Student: How does a small helical binder grip a site where greasy rings and valines lie among charged side chains? The target is a putative metal-dependent enzyme of the double-stranded beta helix superfamily, from Cryptosporangium.

Target sequence: MRPLSGLRLGAVLQRLVATVDWQARVRYDVDDRWYGRLDAGEFAGGVQVEAWLLSWWPGQRTGLHDHGGSSGAFAVVRGCLREDTVHTPAGELPRLRSRSLRASERRVFGPRHLHEVVNDGVEPAVSIHVYAPRLTTMTRYRWTDFGPEVATVEKAGADW

Starting 63-residue binder: LTFDEQFAVALRVFEASGKPYGAEYLAIMRRLGQEVKRIQRETEGRLTAAELEAELARRTSDL

Tutor: It has to cover the nonpolar surface without stranding polar groups away from water or a partner. All structures and binding effects here are computed, not measured. Each step mutates the running best and is compared with it.

Student: The binder's Y25, in helix 2, rests on target V122 and hydrogen-bonds to its backbone. Is Y25→W tolerated without loss of affinity?

Tutor: No, predicted affinity falls sharply, and no reliable complex emerges. Tryptophan is bulkier and lacks the hydroxyl that probably makes that bond.

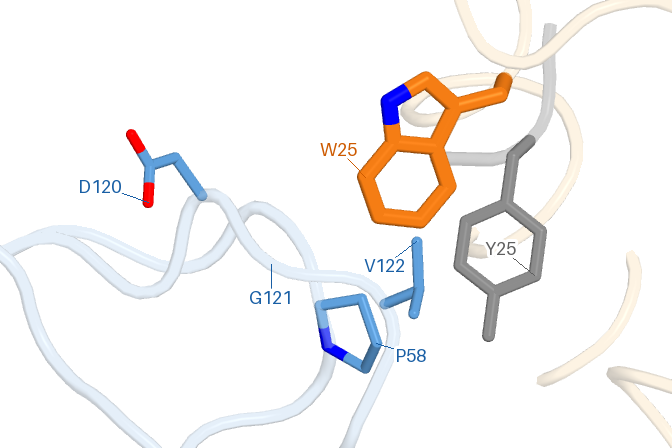
Y25→W is shown near target P58 and V122, with the old side chain gray, the new one orange and target residues blue. These views use one predicted model apiece and draw its polar contacts as dashes; the description keeps to bonds found in a majority of the models.

Student: F7, in helix 1, lies against target W57, P58 and P124. Does F7→L damage the interface?

Tutor: Yes, binding likely suffers badly; the model finds no convincing placement. Leucine is greasy too, but presumably cannot replace a broad ring against tryptophan and prolines.

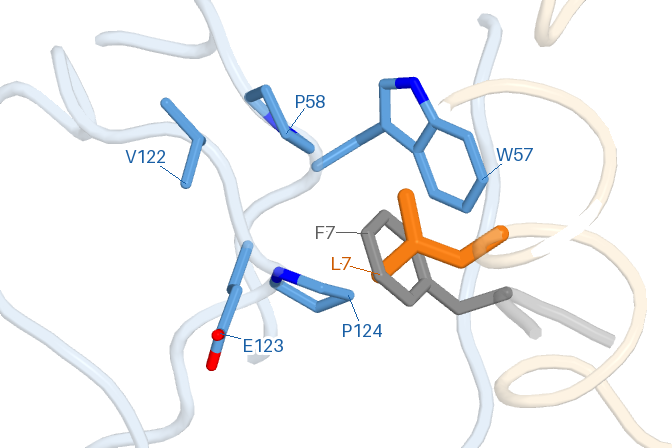
F7→L is shown with target W57, P58 and P124.

Student: D4, in helix 1, forms a salt bridge with target R78. Is D4→N worth it?

Tutor: Probably not. Predicted binding drops steeply, with no trustworthy pose. Asparagine keeps the size but removes the charge, suggesting that the ion pair matters.

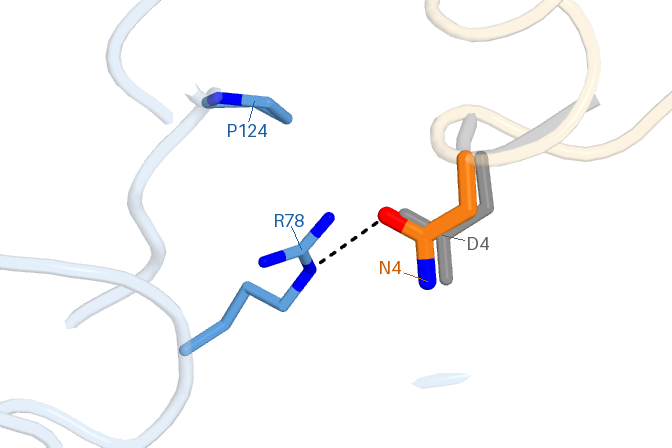
D4→N is shown with target R78 and P124.

Student: G33, in helix 2, only grazes target Y28, V30 and W57. Does G33→L lose or gain affinity?

Tutor: It is predicted to lose a great deal, and the binder has no dependable position. The helix may sit too close here to admit a large side chain.

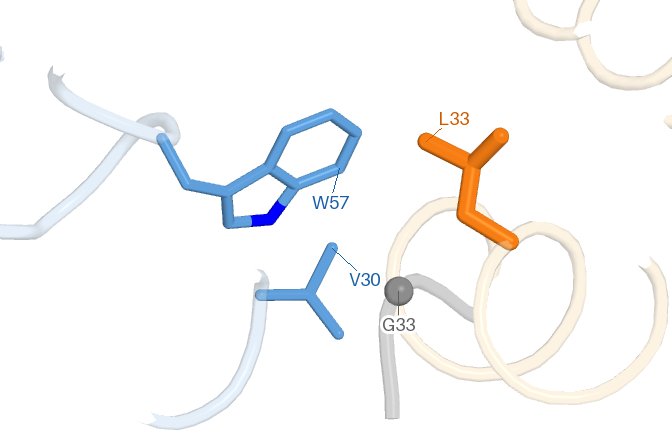
G33→L is shown with target V30 and W57.

Student: M29, also in helix 2, hydrogen-bonds through its backbone to target W57. If I introduce M29→W, does binding go down?

Tutor: Yes, it drops heavily in the prediction, leaving no credible complex. Tryptophan has the same backbone, so its rigid bulk probably disturbs the fit.

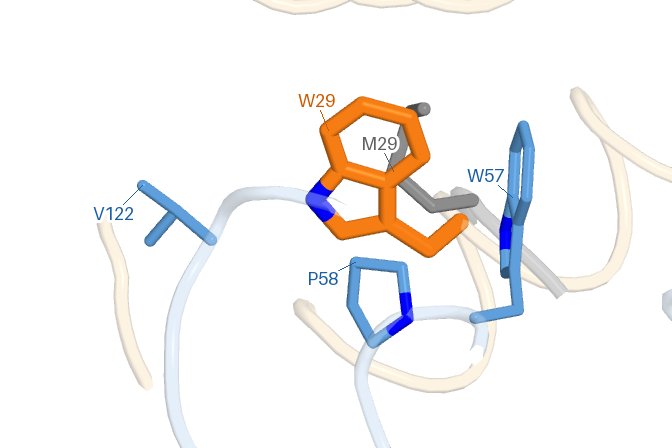
M29→W is shown with target W57, P58 and V122.

Student: L11, in helix 1, has no lasting contact with the target. Does L11→R bind more tightly or more loosely?

Tutor: More tightly, the model says. R11 forms a salt bridge with target E123, apparently having the length and charge to reach an acid that leucine cannot use. This becomes the running best.

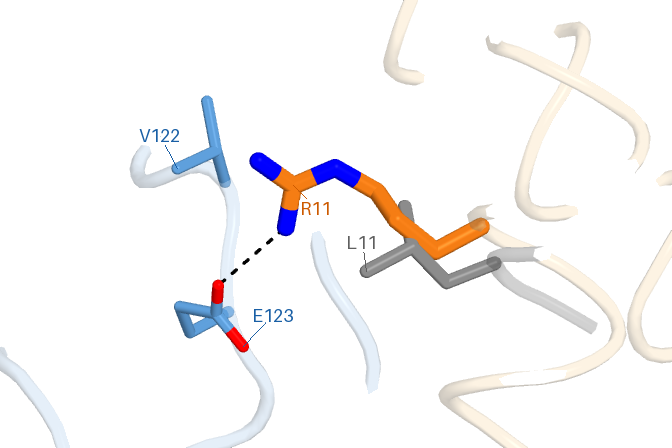
L11→R is shown with target V122 and E123.

Student: K37, in helix 2, forms salt bridges with target D29 and D31. Is K37→R tolerated?

Tutor: No, predicted affinity declines. R37 keeps the D29 bridge and leans on target Y28, but loses D31. Its wider, flat tip may fit less well between the acids. Lysine stays.

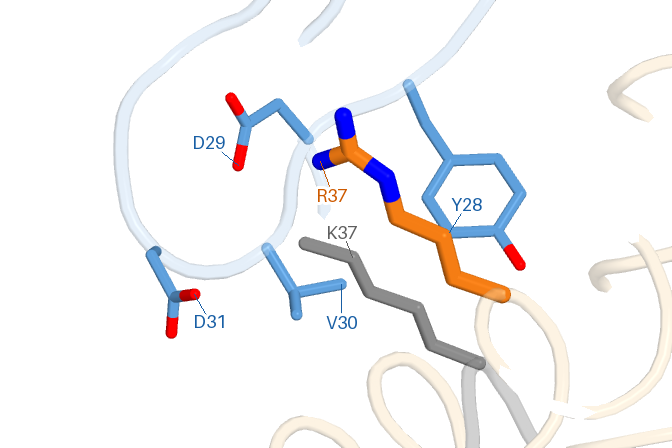
K37→R is shown with target Y28, D29 and D31.

Student: F3, in helix 1, nestles against target V26, Y28 and S55. Would F3→V harm the interface?

Tutor: Yes, binding likely suffers greatly. V3 touches target V26 and R27 but loses Y28 and S55. It seems too short to span the patch.

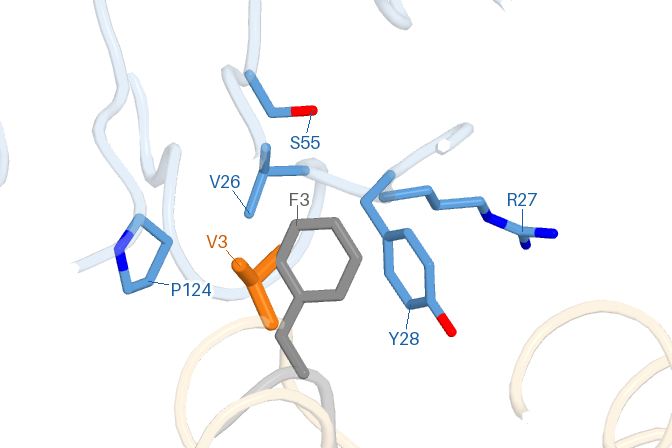
F3→V is shown with target V26, Y28 and S55.

Student: I'm thinking about G33→M, where glycine just brushes target V30 and W57. Worth it?

Tutor: Probably not; a large fall is predicted, without a reliable pose. A flexible chain fares like branched leucine, which points to lack of room.

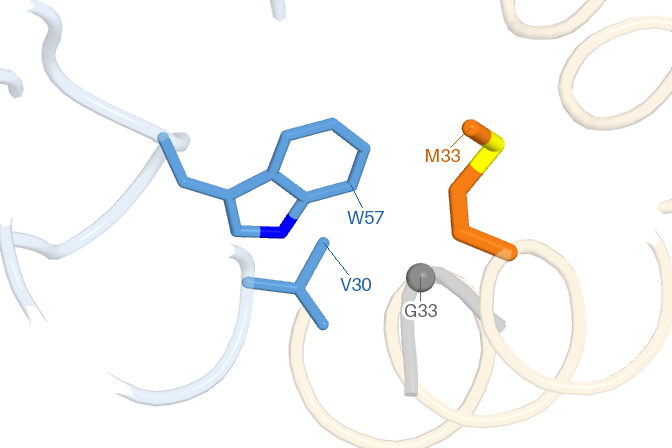
G33→M is shown with target V30 and W57.

Student: Take M29 again, with its backbone bond to target W57. Does M29→L gain affinity or lose it?

Tutor: It loses some in the prediction. L29 keeps the bond and adds packing against target W57 and P58, so contacts don't explain the decline. Methionine's slender, flexible shape may fit better than either replacement.

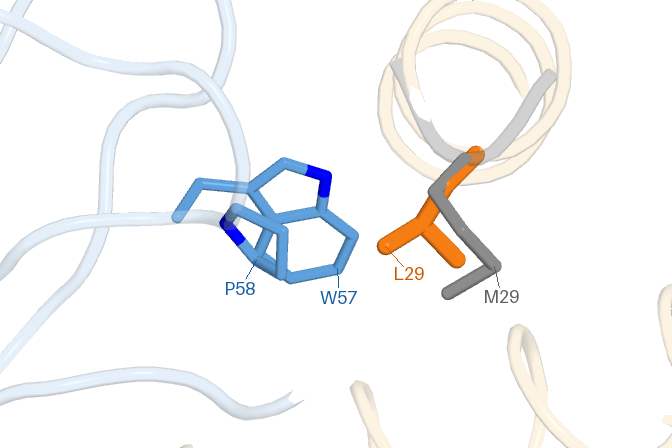
M29→L is shown with target W57 and P58.

Student: In the running best, F7 touches target W57, P58, E123 and P124. With F7→H, does binding go down?

Tutor: Yes, predicted binding plunges, and no convincing complex forms. Histidine offers a ring, but a smaller, polar one. Together with leucine, it suggests a need for both breadth and hydrophobicity.

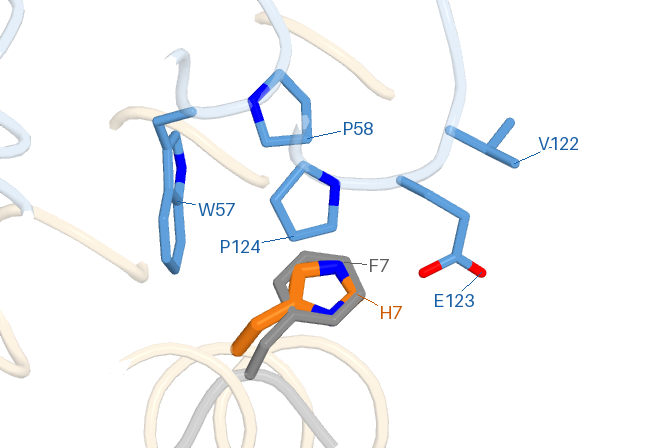
F7→H is shown with target W57, P58, E123 and P124.

Student: Y25 now covers target P58 and V122, still bonding to the V122 backbone. Is Y25→I tighter or looser?

Tutor: Far looser by prediction, with no dependable placement. Both replacements give up tyrosine's ring shape and hydroxyl together, so either feature could be responsible.

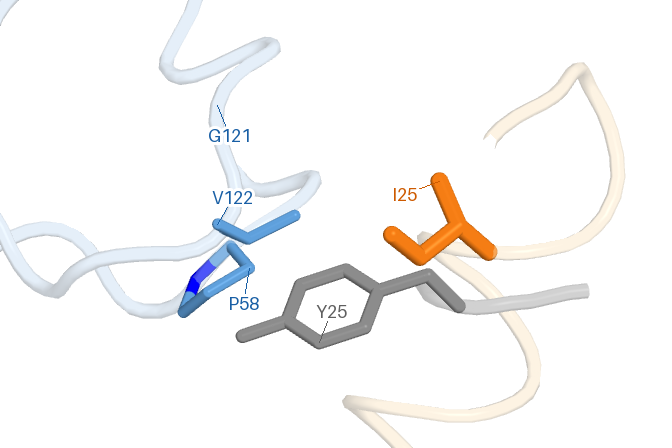
Y25→I is shown with target P58, G121 and V122.

Student: Q34, in helix 2, rests on target V30 and hydrogen-bonds to D31. Is Q34→R tolerated?

Tutor: Yes, and predicted affinity even improves greatly. R34 keeps the V30 packing and forms a salt bridge with D31, so its nonpolar stem and charged tip plausibly suit this pair.

Elsewhere, binder F3 gains target W57 and binder R30 gains target V30. Binder K37 trades its salt bridges for a hydrogen bond to the target's Y28 backbone, so the benefit may include a wider resettling. The running best now carries L11→R/Q34→R.

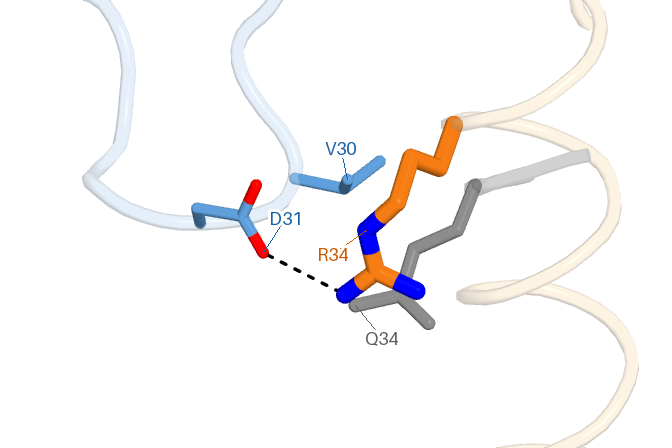
Q34→R is shown with target V30 and D31.

Student: F3 now spans target V26, Y28, S55, W57, P124 and V126. Does F3→D damage the interface?

Tutor: Yes, binding likely suffers. D3 touches target R27 and Y28 and hydrogen-bonds to the Y28 backbone, while binder D4 also picks up Y28. But binder Q6, F7 and A10 lose packing on target Y28, P58 and W57, respectively. The new polar bonds seem to repay only part of the lost nonpolar cover.

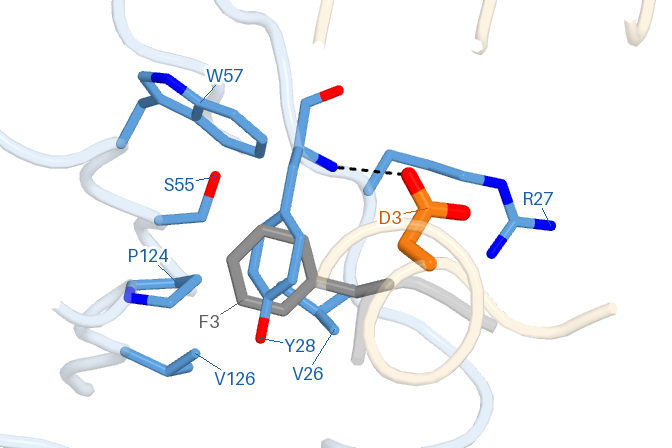
F3→D is shown with target V26, Y28, W57 and V126.

Student: The binder's R30, in helix 2, lies on target V30 and forms a salt bridge with D31. Is R30→W worth making?

Tutor: Not for binding; little change is expected. W30 gives up the bridge, packs against target V30, W57, G59 and Q60, and hydrogen-bonds to the P58 backbone. These gains may offset the lost ion pair. Arginine stays.

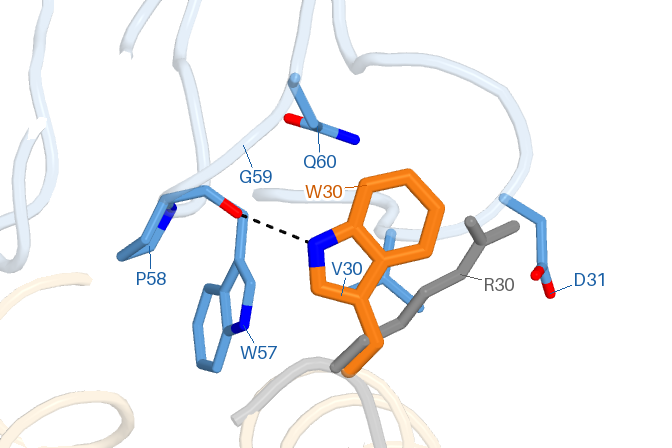
R30→W is shown with target V30, D31, W57 and P58.

Student: And R30→G, removing the side chain that meets target V30 and D31? Gain or loss?

Tutor: A large predicted loss. G30 merely skims target W57. Binder R34 loses its D31 bridge too, and Q6 and K37 lose contacts with target Y28, despite some new contacts elsewhere. Since tryptophan is tolerated, bulk probably matters more here than charge; glycine may also loosen the helix.

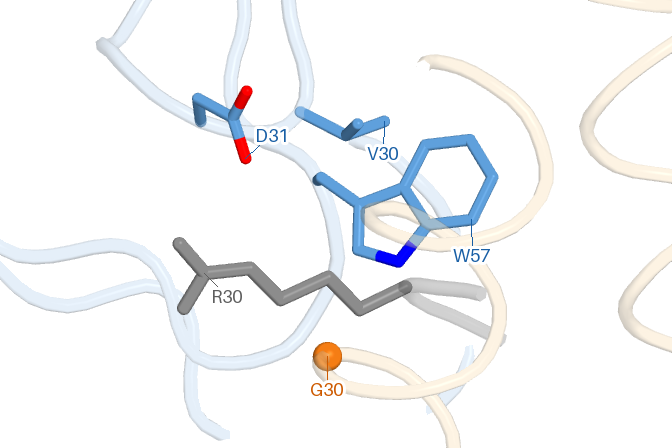
R30→G is shown with target V30, D31 and W57.

Student: Back to F3 and its patch, stretching from target V26 to V126. If I introduce F3→Y, does binding drop?

Tutor: Yes, steeply in the model. Y3 retains only target Y28 and P124. Binder G33 and K37 lose their hydrogen bonds to Y28, though K37 regains target D29. The added hydroxyl may find no room or partner, displacing the ring. No replacement reproduces phenylalanine's coverage.

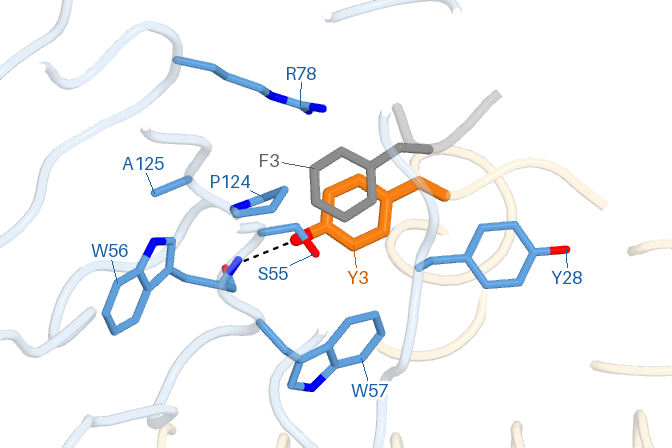
F3→Y is shown with target Y28, S55, W57 and P124.

Student: D4 still pairs with target R78. Does D4→E bind more tightly or more loosely?

Tutor: Neither; it is predicted to bind about as well. E4 keeps the salt bridge. Set beside asparagine, this suggests that charge matters more than exact length. Aspartate stays.

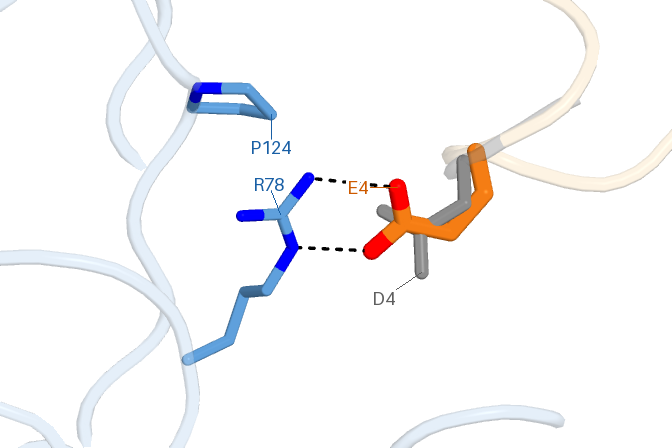
D4→E is shown with target R78 and P124.

Student: R34 lies over target V30 and forms its salt bridge with D31. Is R34→H tolerated?

Tutor: No, much predicted affinity is lost. H34 touches and hydrogen-bonds to D31 but leaves V30. Binder K37 regains its salt bridges, yet F3 loses target V26, S55 and V126. Like glutamine, the shorter and mostly neutral histidine probably cannot match arginine's reach and charge.

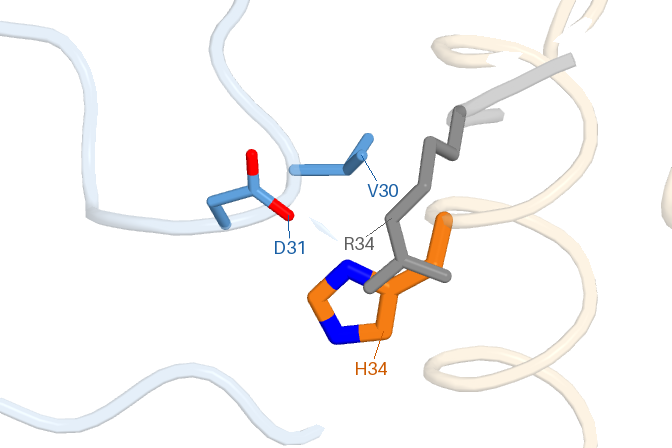
R34→H is shown with target V30 and D31.

Student: Which design comes out best overall?

Tutor: The one carrying L11→R/Q34→R. It is predicted to bind far better than the start, with a confidently modelled interface.

Final binder: LTFDEQFAVARRVFEASGKPYGAEYLAIMRRLGREVKRIQRETEGRLTAAELEAELARRTSDL

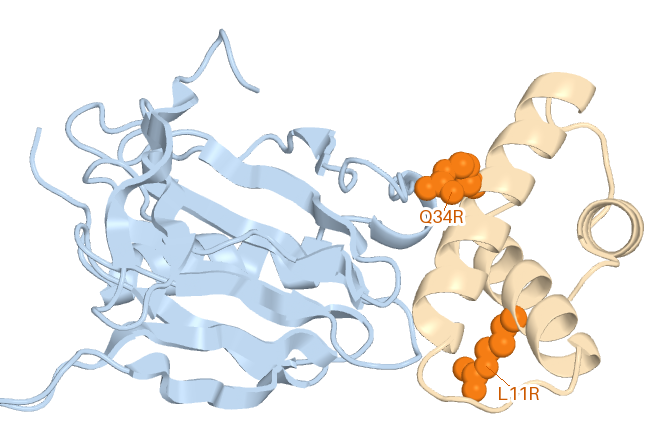
The whole final complex is shown with the target pale blue, the binder pale orange and the side chains that differ from the start as orange spheres.

Student: So what does this target want from a binder?

Tutor: The predictions favor an aromatic core with matched charges around it. The binder's F3 covers the patch around target V26, Y28 and V126, and F7 lies against target W57, P58 and P124. Both do best as phenylalanine among the residues tried. Binder Y25 supplies a ring and a hydrogen bond at target V122.

Around that core, they favor an acid at binder position 4 for target R78, arginine at 11 for target E123, and arginine at 34 for target V30 and D31. Position 30 needs a substantial side chain, with arginine and tryptophan both serving. Helix 2 also prefers methionine at 29, glycine at 33 and, where tested, lysine at 37.

They argue against shrinking the core rings or changing their polarity, neutralizing position 4, crowding 29 or 33, and stripping 30 bare. Extra contacts alone do not guarantee a predicted gain, so check what the rest of the interface gives up.